The target is a cysteine peptidase family C39 domain-containing protein from Rhizobium.

Target sequence: MRFTHIAQSSPTGCGAACLAMIASRTLDEAASALFGGAKPQDQRTQWSHMRRGLEKLGIECRGRPKRVSSWDSIEGVALVAVSRVGENWHWVLFDAFDGLIYDPMKRSPTLQKRSRRKLVSFLSLRIAR

Starting minibinder: QYDFTFPSEADERAYLVDVLEDDLGLGVSEYFEAKPGAGDADIEAFWARFRQLSLADLRRIYELKLASPNNDAALAELFRKLQ

Co-folded model of the target and the binder:
Amino acid sequence: MRFTHIAQSSPTGCGAACLAMIASRTLDEAASALFGGAKPQDQRTQWSHMRRGLEKLGIECRGRPKRVSSWDSIEGVALVAVSRVGENWHWVLFDAFDGLIYDPMKRSPTLQKRSRRKLVSFLSLRIAR
Amino acid sequence: QYDFTFPSEADERAYLVDVLEDDLGLGVSEYFEAKPGAGDADIEAFWARFRQLSLADLRRIYELKLASPNNDAALAELFRKLQ
């Protein structure tokens, strides 16, 4: 597996968990990259936080976030926004090379082919096979 | 407003364009996808016009984005400016 799975530590912490997995950092280091020195209690994020946070951690992104409706249209490693019941986006890390979804709400990665998640948008990452 | 200071208004402007294009991009795409006869060229033309907005306009849209968790107010103001 390309990544060590990291579960979120709070209801709003999925973005920090995704950055921590992608960059091999702690949740605190990832939150610092997202929010700077003043870490808010509400750690919900938008794409600009995620892209700029990844950049601070040395992860190269491929362009801007794009709309997406199918896991099969995503190549390589990507950060993916999926819908939640009745509310905000949830962040997951997707590895298309291995067909694995690293979901911070779960304890371990899951198979993409078993996912029933509604996809919203994604950002491809420059991470080698 | 910001957790940091910019060395210049040009740096502030570049930051606001970058952040707003990321965060409002889905809403703009959804608007044009719902519009009959619209395509990728219309979206690109919209962003070209966006990048010509004054710093005062960019600041206003950014303030609206911060004031609402769902970007609706910021998107409404963006569309009002650019139609």

The structures and binding effects described here may be plausible, but all are computed, not measured.

Problem: The binder's E21 lies against target R64 and forms a salt bridge with it. What does E21D do?

Solution: It is predicted to weaken binding greatly, so the starting design remains the baseline. The variant cannot be placed reliably on the target. Aspartate keeps the charge but is one carbon shorter, so reach may be what matters.

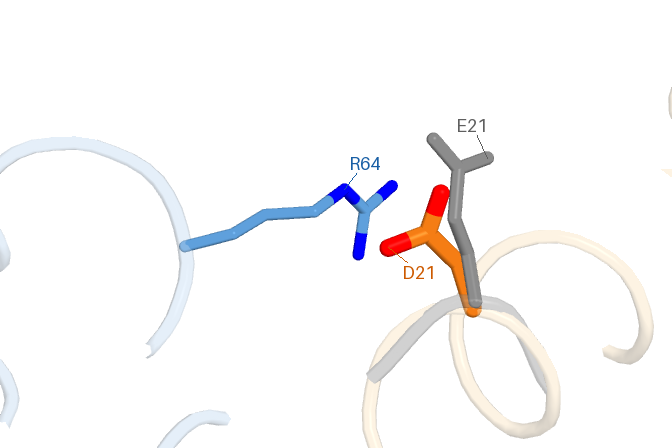
E21D laid onto the earlier pose, with the old side chain gray, the new one orange and target R64 blue. Throughout, dashed lines are the polar contacts of just the one model drawn; only those that persist from model to model count as bonds in the text.

Problem: V19, on the binder's first helix, touches target S48, while L66, on its third, has no steady target contact. How do V19T and L66V fare together?

Solution: Predicted affinity is higher, and both mutations enter the baseline. T19 still touches S48, and it adds a hydrogen bond to target R52, which also gains a backbone hydrogen bond with binder Y15. Threonine's hydroxyl plausibly suits this polar spot, though the two mutations' effects cannot be separated.

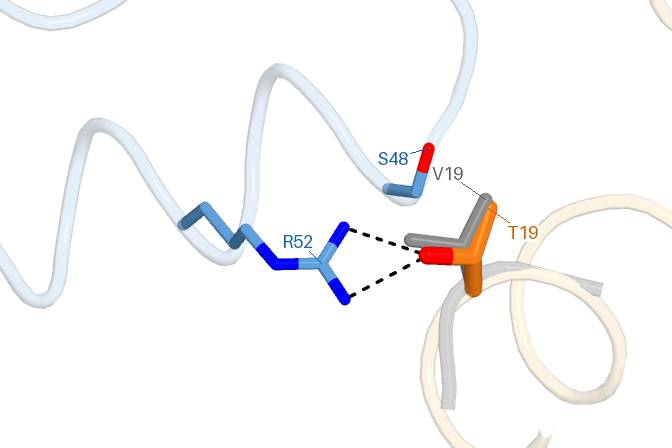
V19T beside target S48 and R52.

Problem: Binder D22 nestles against target W47, S48 and R51, with salt bridges to R51 and R64. What happens with D22F?

Solution: This is a much poorer predicted binder. The ring touches more of the target, including P65, but both salt bridges vanish, and binder D18 loses its bonds to R64. Extra contact apparently cannot replace a negative charge between two arginines.

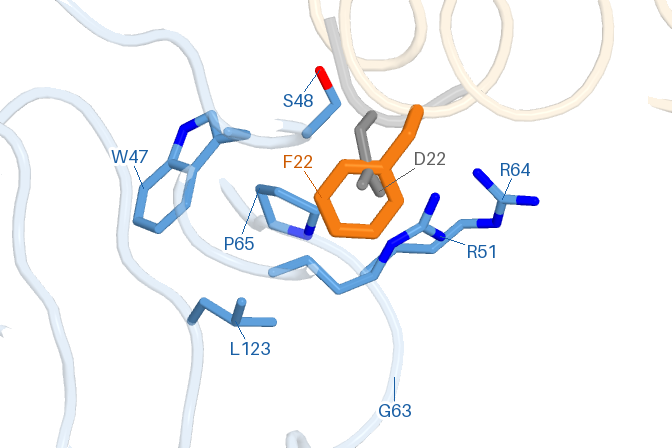
D22F among target W47, S48, R51, R64 and P65.

Problem: Binder Y15 rests against target R52 and shares a backbone hydrogen bond with it. What comes of removing its hydroxyl with Y15F?

Solution: Predicted affinity is about the same, and the baseline keeps tyrosine. F15 still meets R52, although the backbone bond is gone, suggesting that neither this bond nor the hydroxyl contributes much.

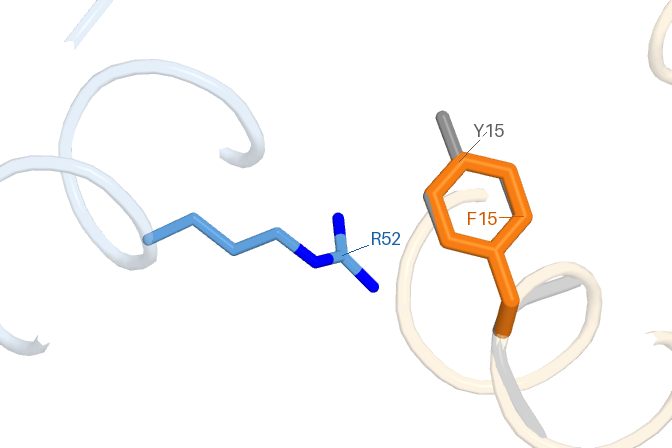
Y15F next to target R52.

Problem: Binder E21 offers target R64 both side-chain contact and an opposite charge. How does the uncharged E21M compare?

Solution: It is predicted to strengthen binding and joins the baseline. M21 lies against R64 without a salt bridge, and the gain comes even though the binder's own R51 now sits near that like-charged arginine. Together with E21D, this suggests that a long side chain matters more here than charge.

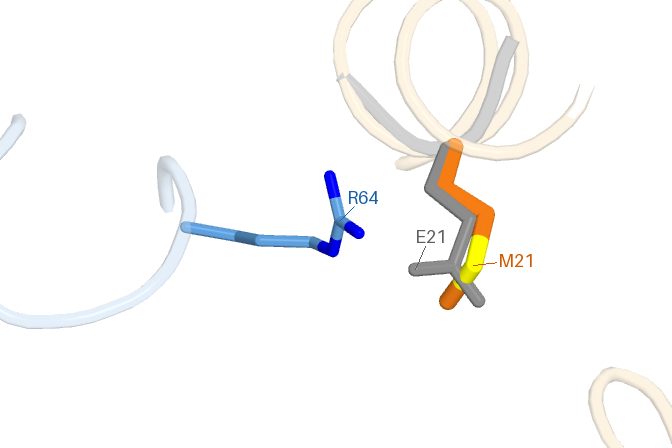
E21M alongside target R64.

Problem: Binder D18 forms salt bridges with target R51, R52 and R64, plus a backbone hydrogen bond with R64. In a binder loop, N71 hydrogen-bonds to target Q46. What if D18E and N71Q lengthen both?

Solution: Predicted binding hardly changes, and neither mutation is kept. E18 retains only the bridges to R51 and R64. Q71 just grazes Q46, which now hydrogen-bonds to binder K65, perhaps offsetting the losses.

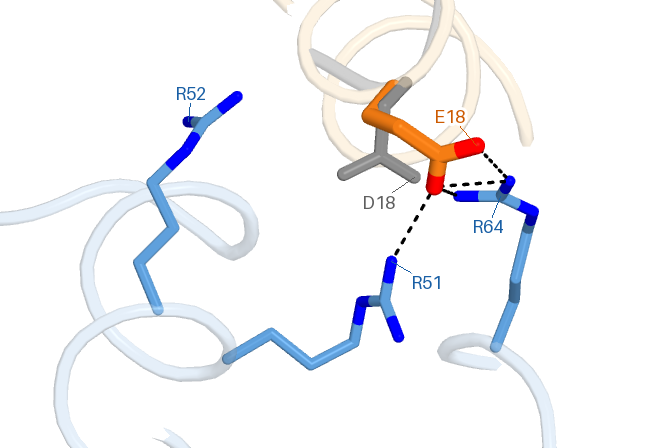
D18E with target R51, R52 and R64.

Problem: Binder D22 pairs its charge with target R51 and R64. What is the effect of D22N, similar in shape but neutral?

Solution: It is predicted to destabilize the complex severely. Hydrogen bonds replace both salt bridges, contact with target W47 disappears, and binder D18 loses its backbone bond with R64. The charge itself seems to be needed.

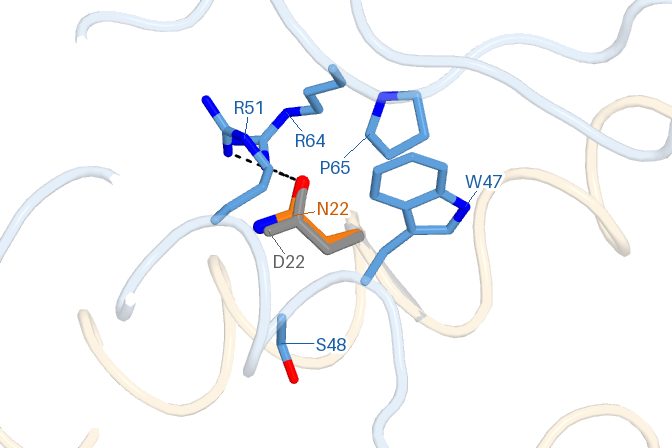
D22N amid target W47, S48, R51 and R64.

Problem: Binder E30 leans on target R67 and forms a salt bridge with it, while D22 bridges target R51 and R64. What does combining D22F with E30D give?

Solution: Predicted affinity is far lower. F22 reaches target P65 and L123 but forms no salt bridges, and binder Y15 and D18 let go of target R52. D30 keeps only its salt bridge. Given its earlier result, D22F could explain the drop, leaving the role of E30D unclear.

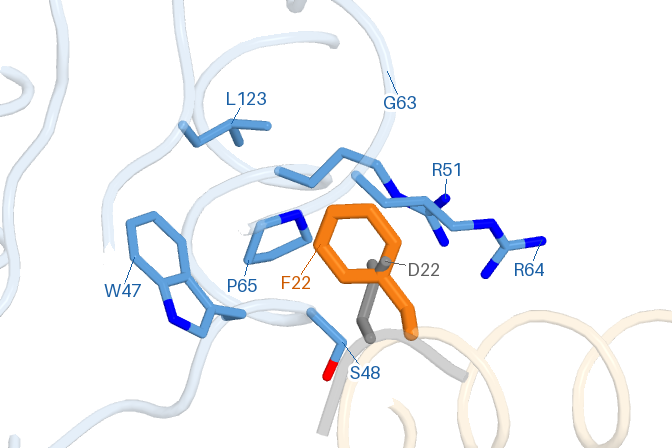
D22F with target W47, R51, R64, P65 and L123.

Problem: Binder L26 touches target R67 and W89. Does moving its branch point with L26I make a difference?

Solution: The variant is a better predicted binder and becomes the baseline. I26 gives up W89, keeps R67, and picks up target P65, K66 and S121. The two side chains are similarly hydrophobic, so isoleucine's shape probably fits this loop and the nearby strand more closely.

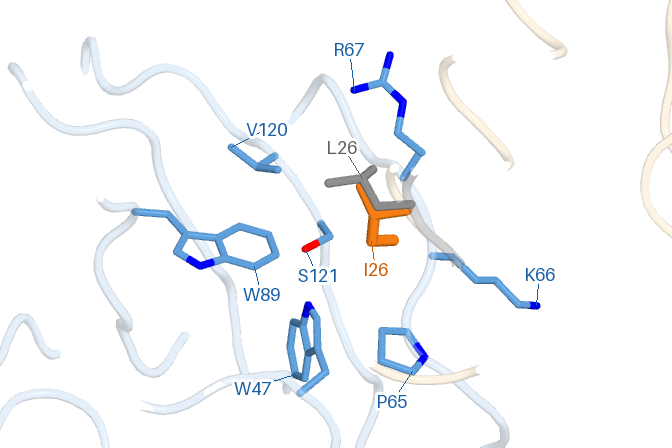
L26I near target P65, K66, R67, W89 and S121.

Problem: With I26 in place, binder D22 still bridges target R51 and R64. How does D22N behave in this setting?

Solution: Again it is predicted to weaken binding sharply. The binder shifts, N22 is left with an S48 contact and a hydrogen bond to R51 on the target, and binder D18 loses its bridge to that arginine. D22 appears to hold its neighbors in position too.

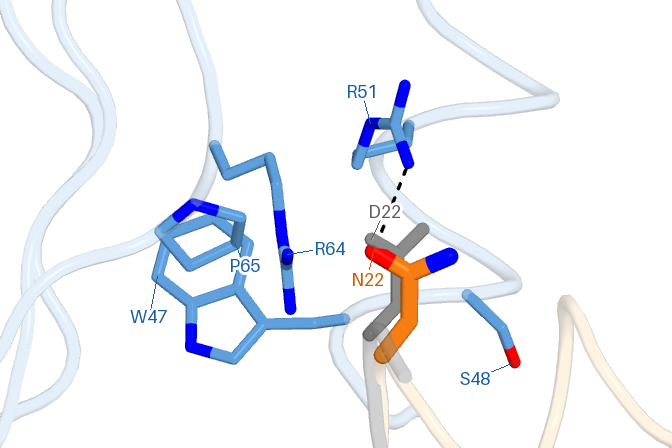
D22N with target W47, S48, R51, R64 and P65.

Problem: The ring of binder Y15 sits against target R52. What does the larger ring of Y15W bring?

Solution: Predicted affinity stays roughly level, so Y15 remains. W15 preserves both the contact and the backbone hydrogen bond. All three aromatics seem to give the arginine an adequate surface.

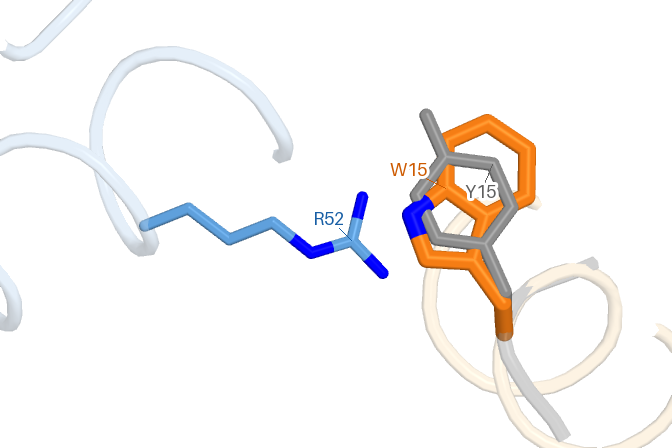
Y15W beside target R52.

Problem: Binder D18 engages target R51, R52 and R64 through its charge. What follows from the small, hydrophobic D18V?

Solution: The result is a far poorer predicted binder, with no dependable bound arrangement to inspect. Since glutamate is tolerated here, the likely cause is the missing acid beside the arginine cluster.

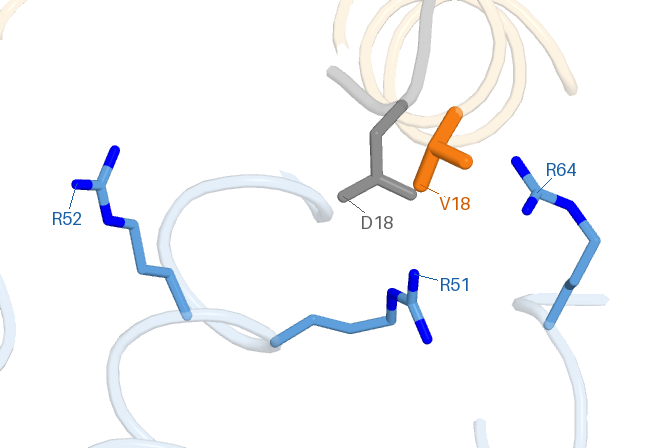
D18V and target R51, R52 and R64.

Problem: Binder D23 touches target Q46 and S48, hydrogen-bonding to S48 and to the backbone of W47 and S48. How does D23Q do?

Solution: Predicted affinity falls steeply, and the binder's placement becomes uncertain. A short carboxylate is well suited to accepting hydrogen bonds from backbone amides at the start of a helix. The longer, neutral glutamine may be unable to reproduce that fit.

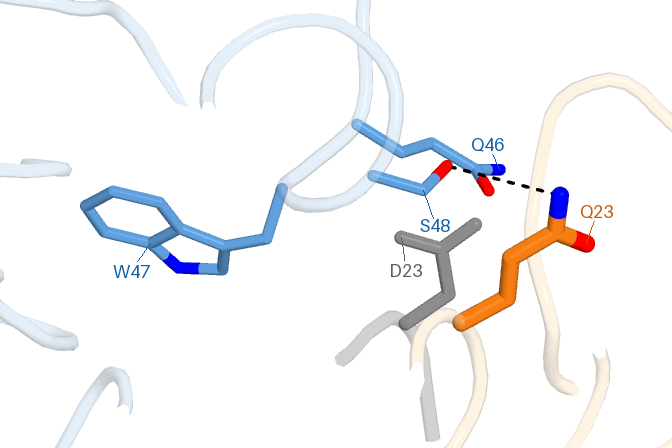
D23Q by target Q46, W47 and S48.

Problem: Binder D22 fits against target W47 and S48 while bridging R51 and R64. What about D22E, which keeps the charge and adds length?

Solution: It is predicted to destabilize the complex, though less than the neutral replacements. E22 keeps both bridges and reaches target P65, but R64 loses its contact with binder M21 and its backbone bond with binder D18. The extra carbon probably disturbs the arrangement around that arginine.

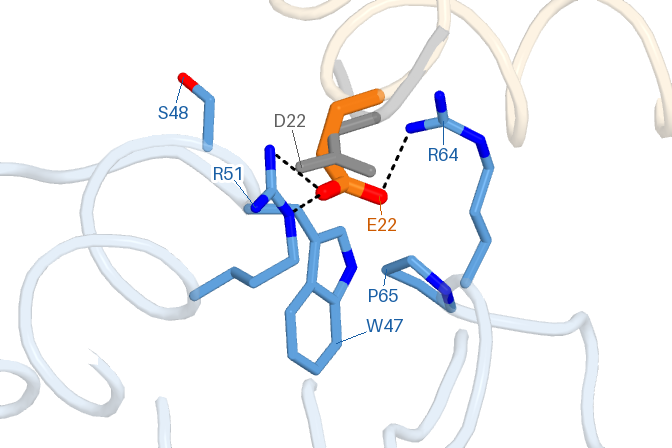
D22E among target W47, S48, R51, R64 and P65.

Problem: Binder M21 lies along target R64, and E30 both touches and pairs with target R67. Where do M21E and E30D lead?

Solution: Together they are predicted to weaken binding substantially. E21 regains its salt bridge and D30 keeps its own, but D30 no longer rests against R67. Binder E33 also loses its bridge to R67, and I26 leaves target P65. Undoing E21M probably contributes, and the shorter D30 may add to the cost.

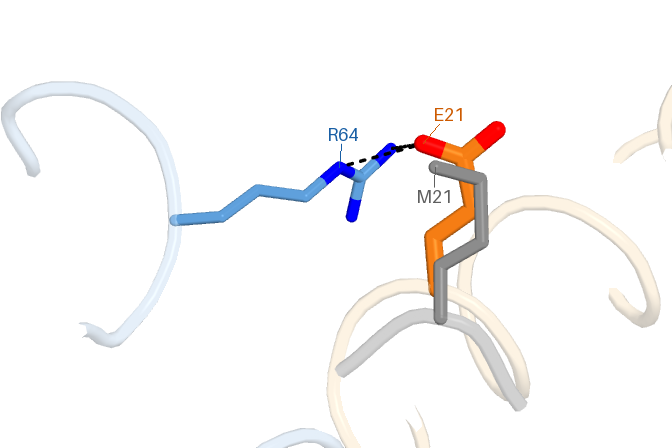
M21E next to target R64.

Problem: Binder D18 forms salt bridges with target R51, R52 and R64, and E30 forms one with target R67. What do D18E and E30M do together?

Solution: Predicted binding is essentially unchanged, and the baseline stands. E18 loses only the R52 bridge, while M30 touches R67 without a charge pair. As at position 21, a long side chain may count for more than charge, although E30M is not tested alone.

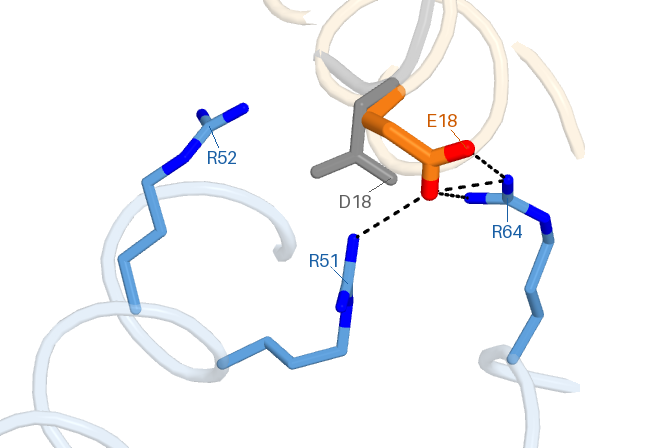
D18E facing target R51, R52 and R64.

The best design overall carries V19T, E21M, L26I and L66V. Its predicted affinity is far higher than that of the starting design, and its interface is modelled with confidence.

Final sequence: QYDFTFPSEADERAYLVDTLMDDLGIGVSEYFEAKPGAGDADIEAFWARFRQLSLADLRRIYELKVASPNNDAALAELFRKLQ

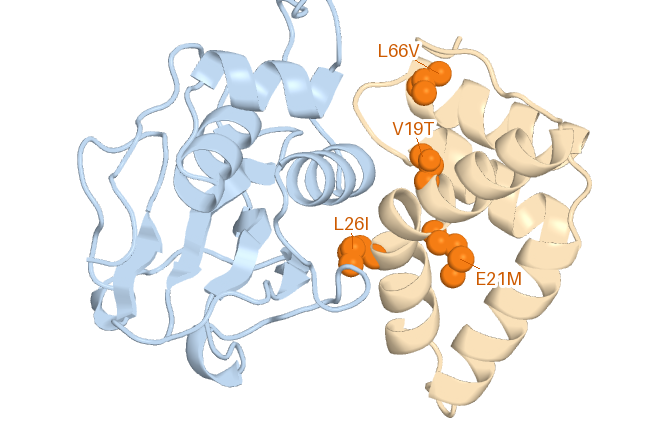
The final complex, with the target pale blue, the binder pale orange and the side chains that differ from the start as orange spheres.

The predictions favor a binder helix with an acidic core: D18 and D22 facing target arginines R51, R52 and R64, and D23 meeting the target backbone at W47 and S48. Position 18 appears to accept either acid, whereas aspartate outperforms everything tried at 22 and 23.

Around that core, they favor side chains that fit the surface: methionine at 21 along target R64, and isoleucine at 26 against the target loop from P65 to R67. Position 15 accepts any of the aromatics tried, and threonine at 19 looks useful, though it arrives together with L66V. The changes to avoid are removing the charge at 18, 22 or 23, lengthening 22, and shortening 21 or possibly 30.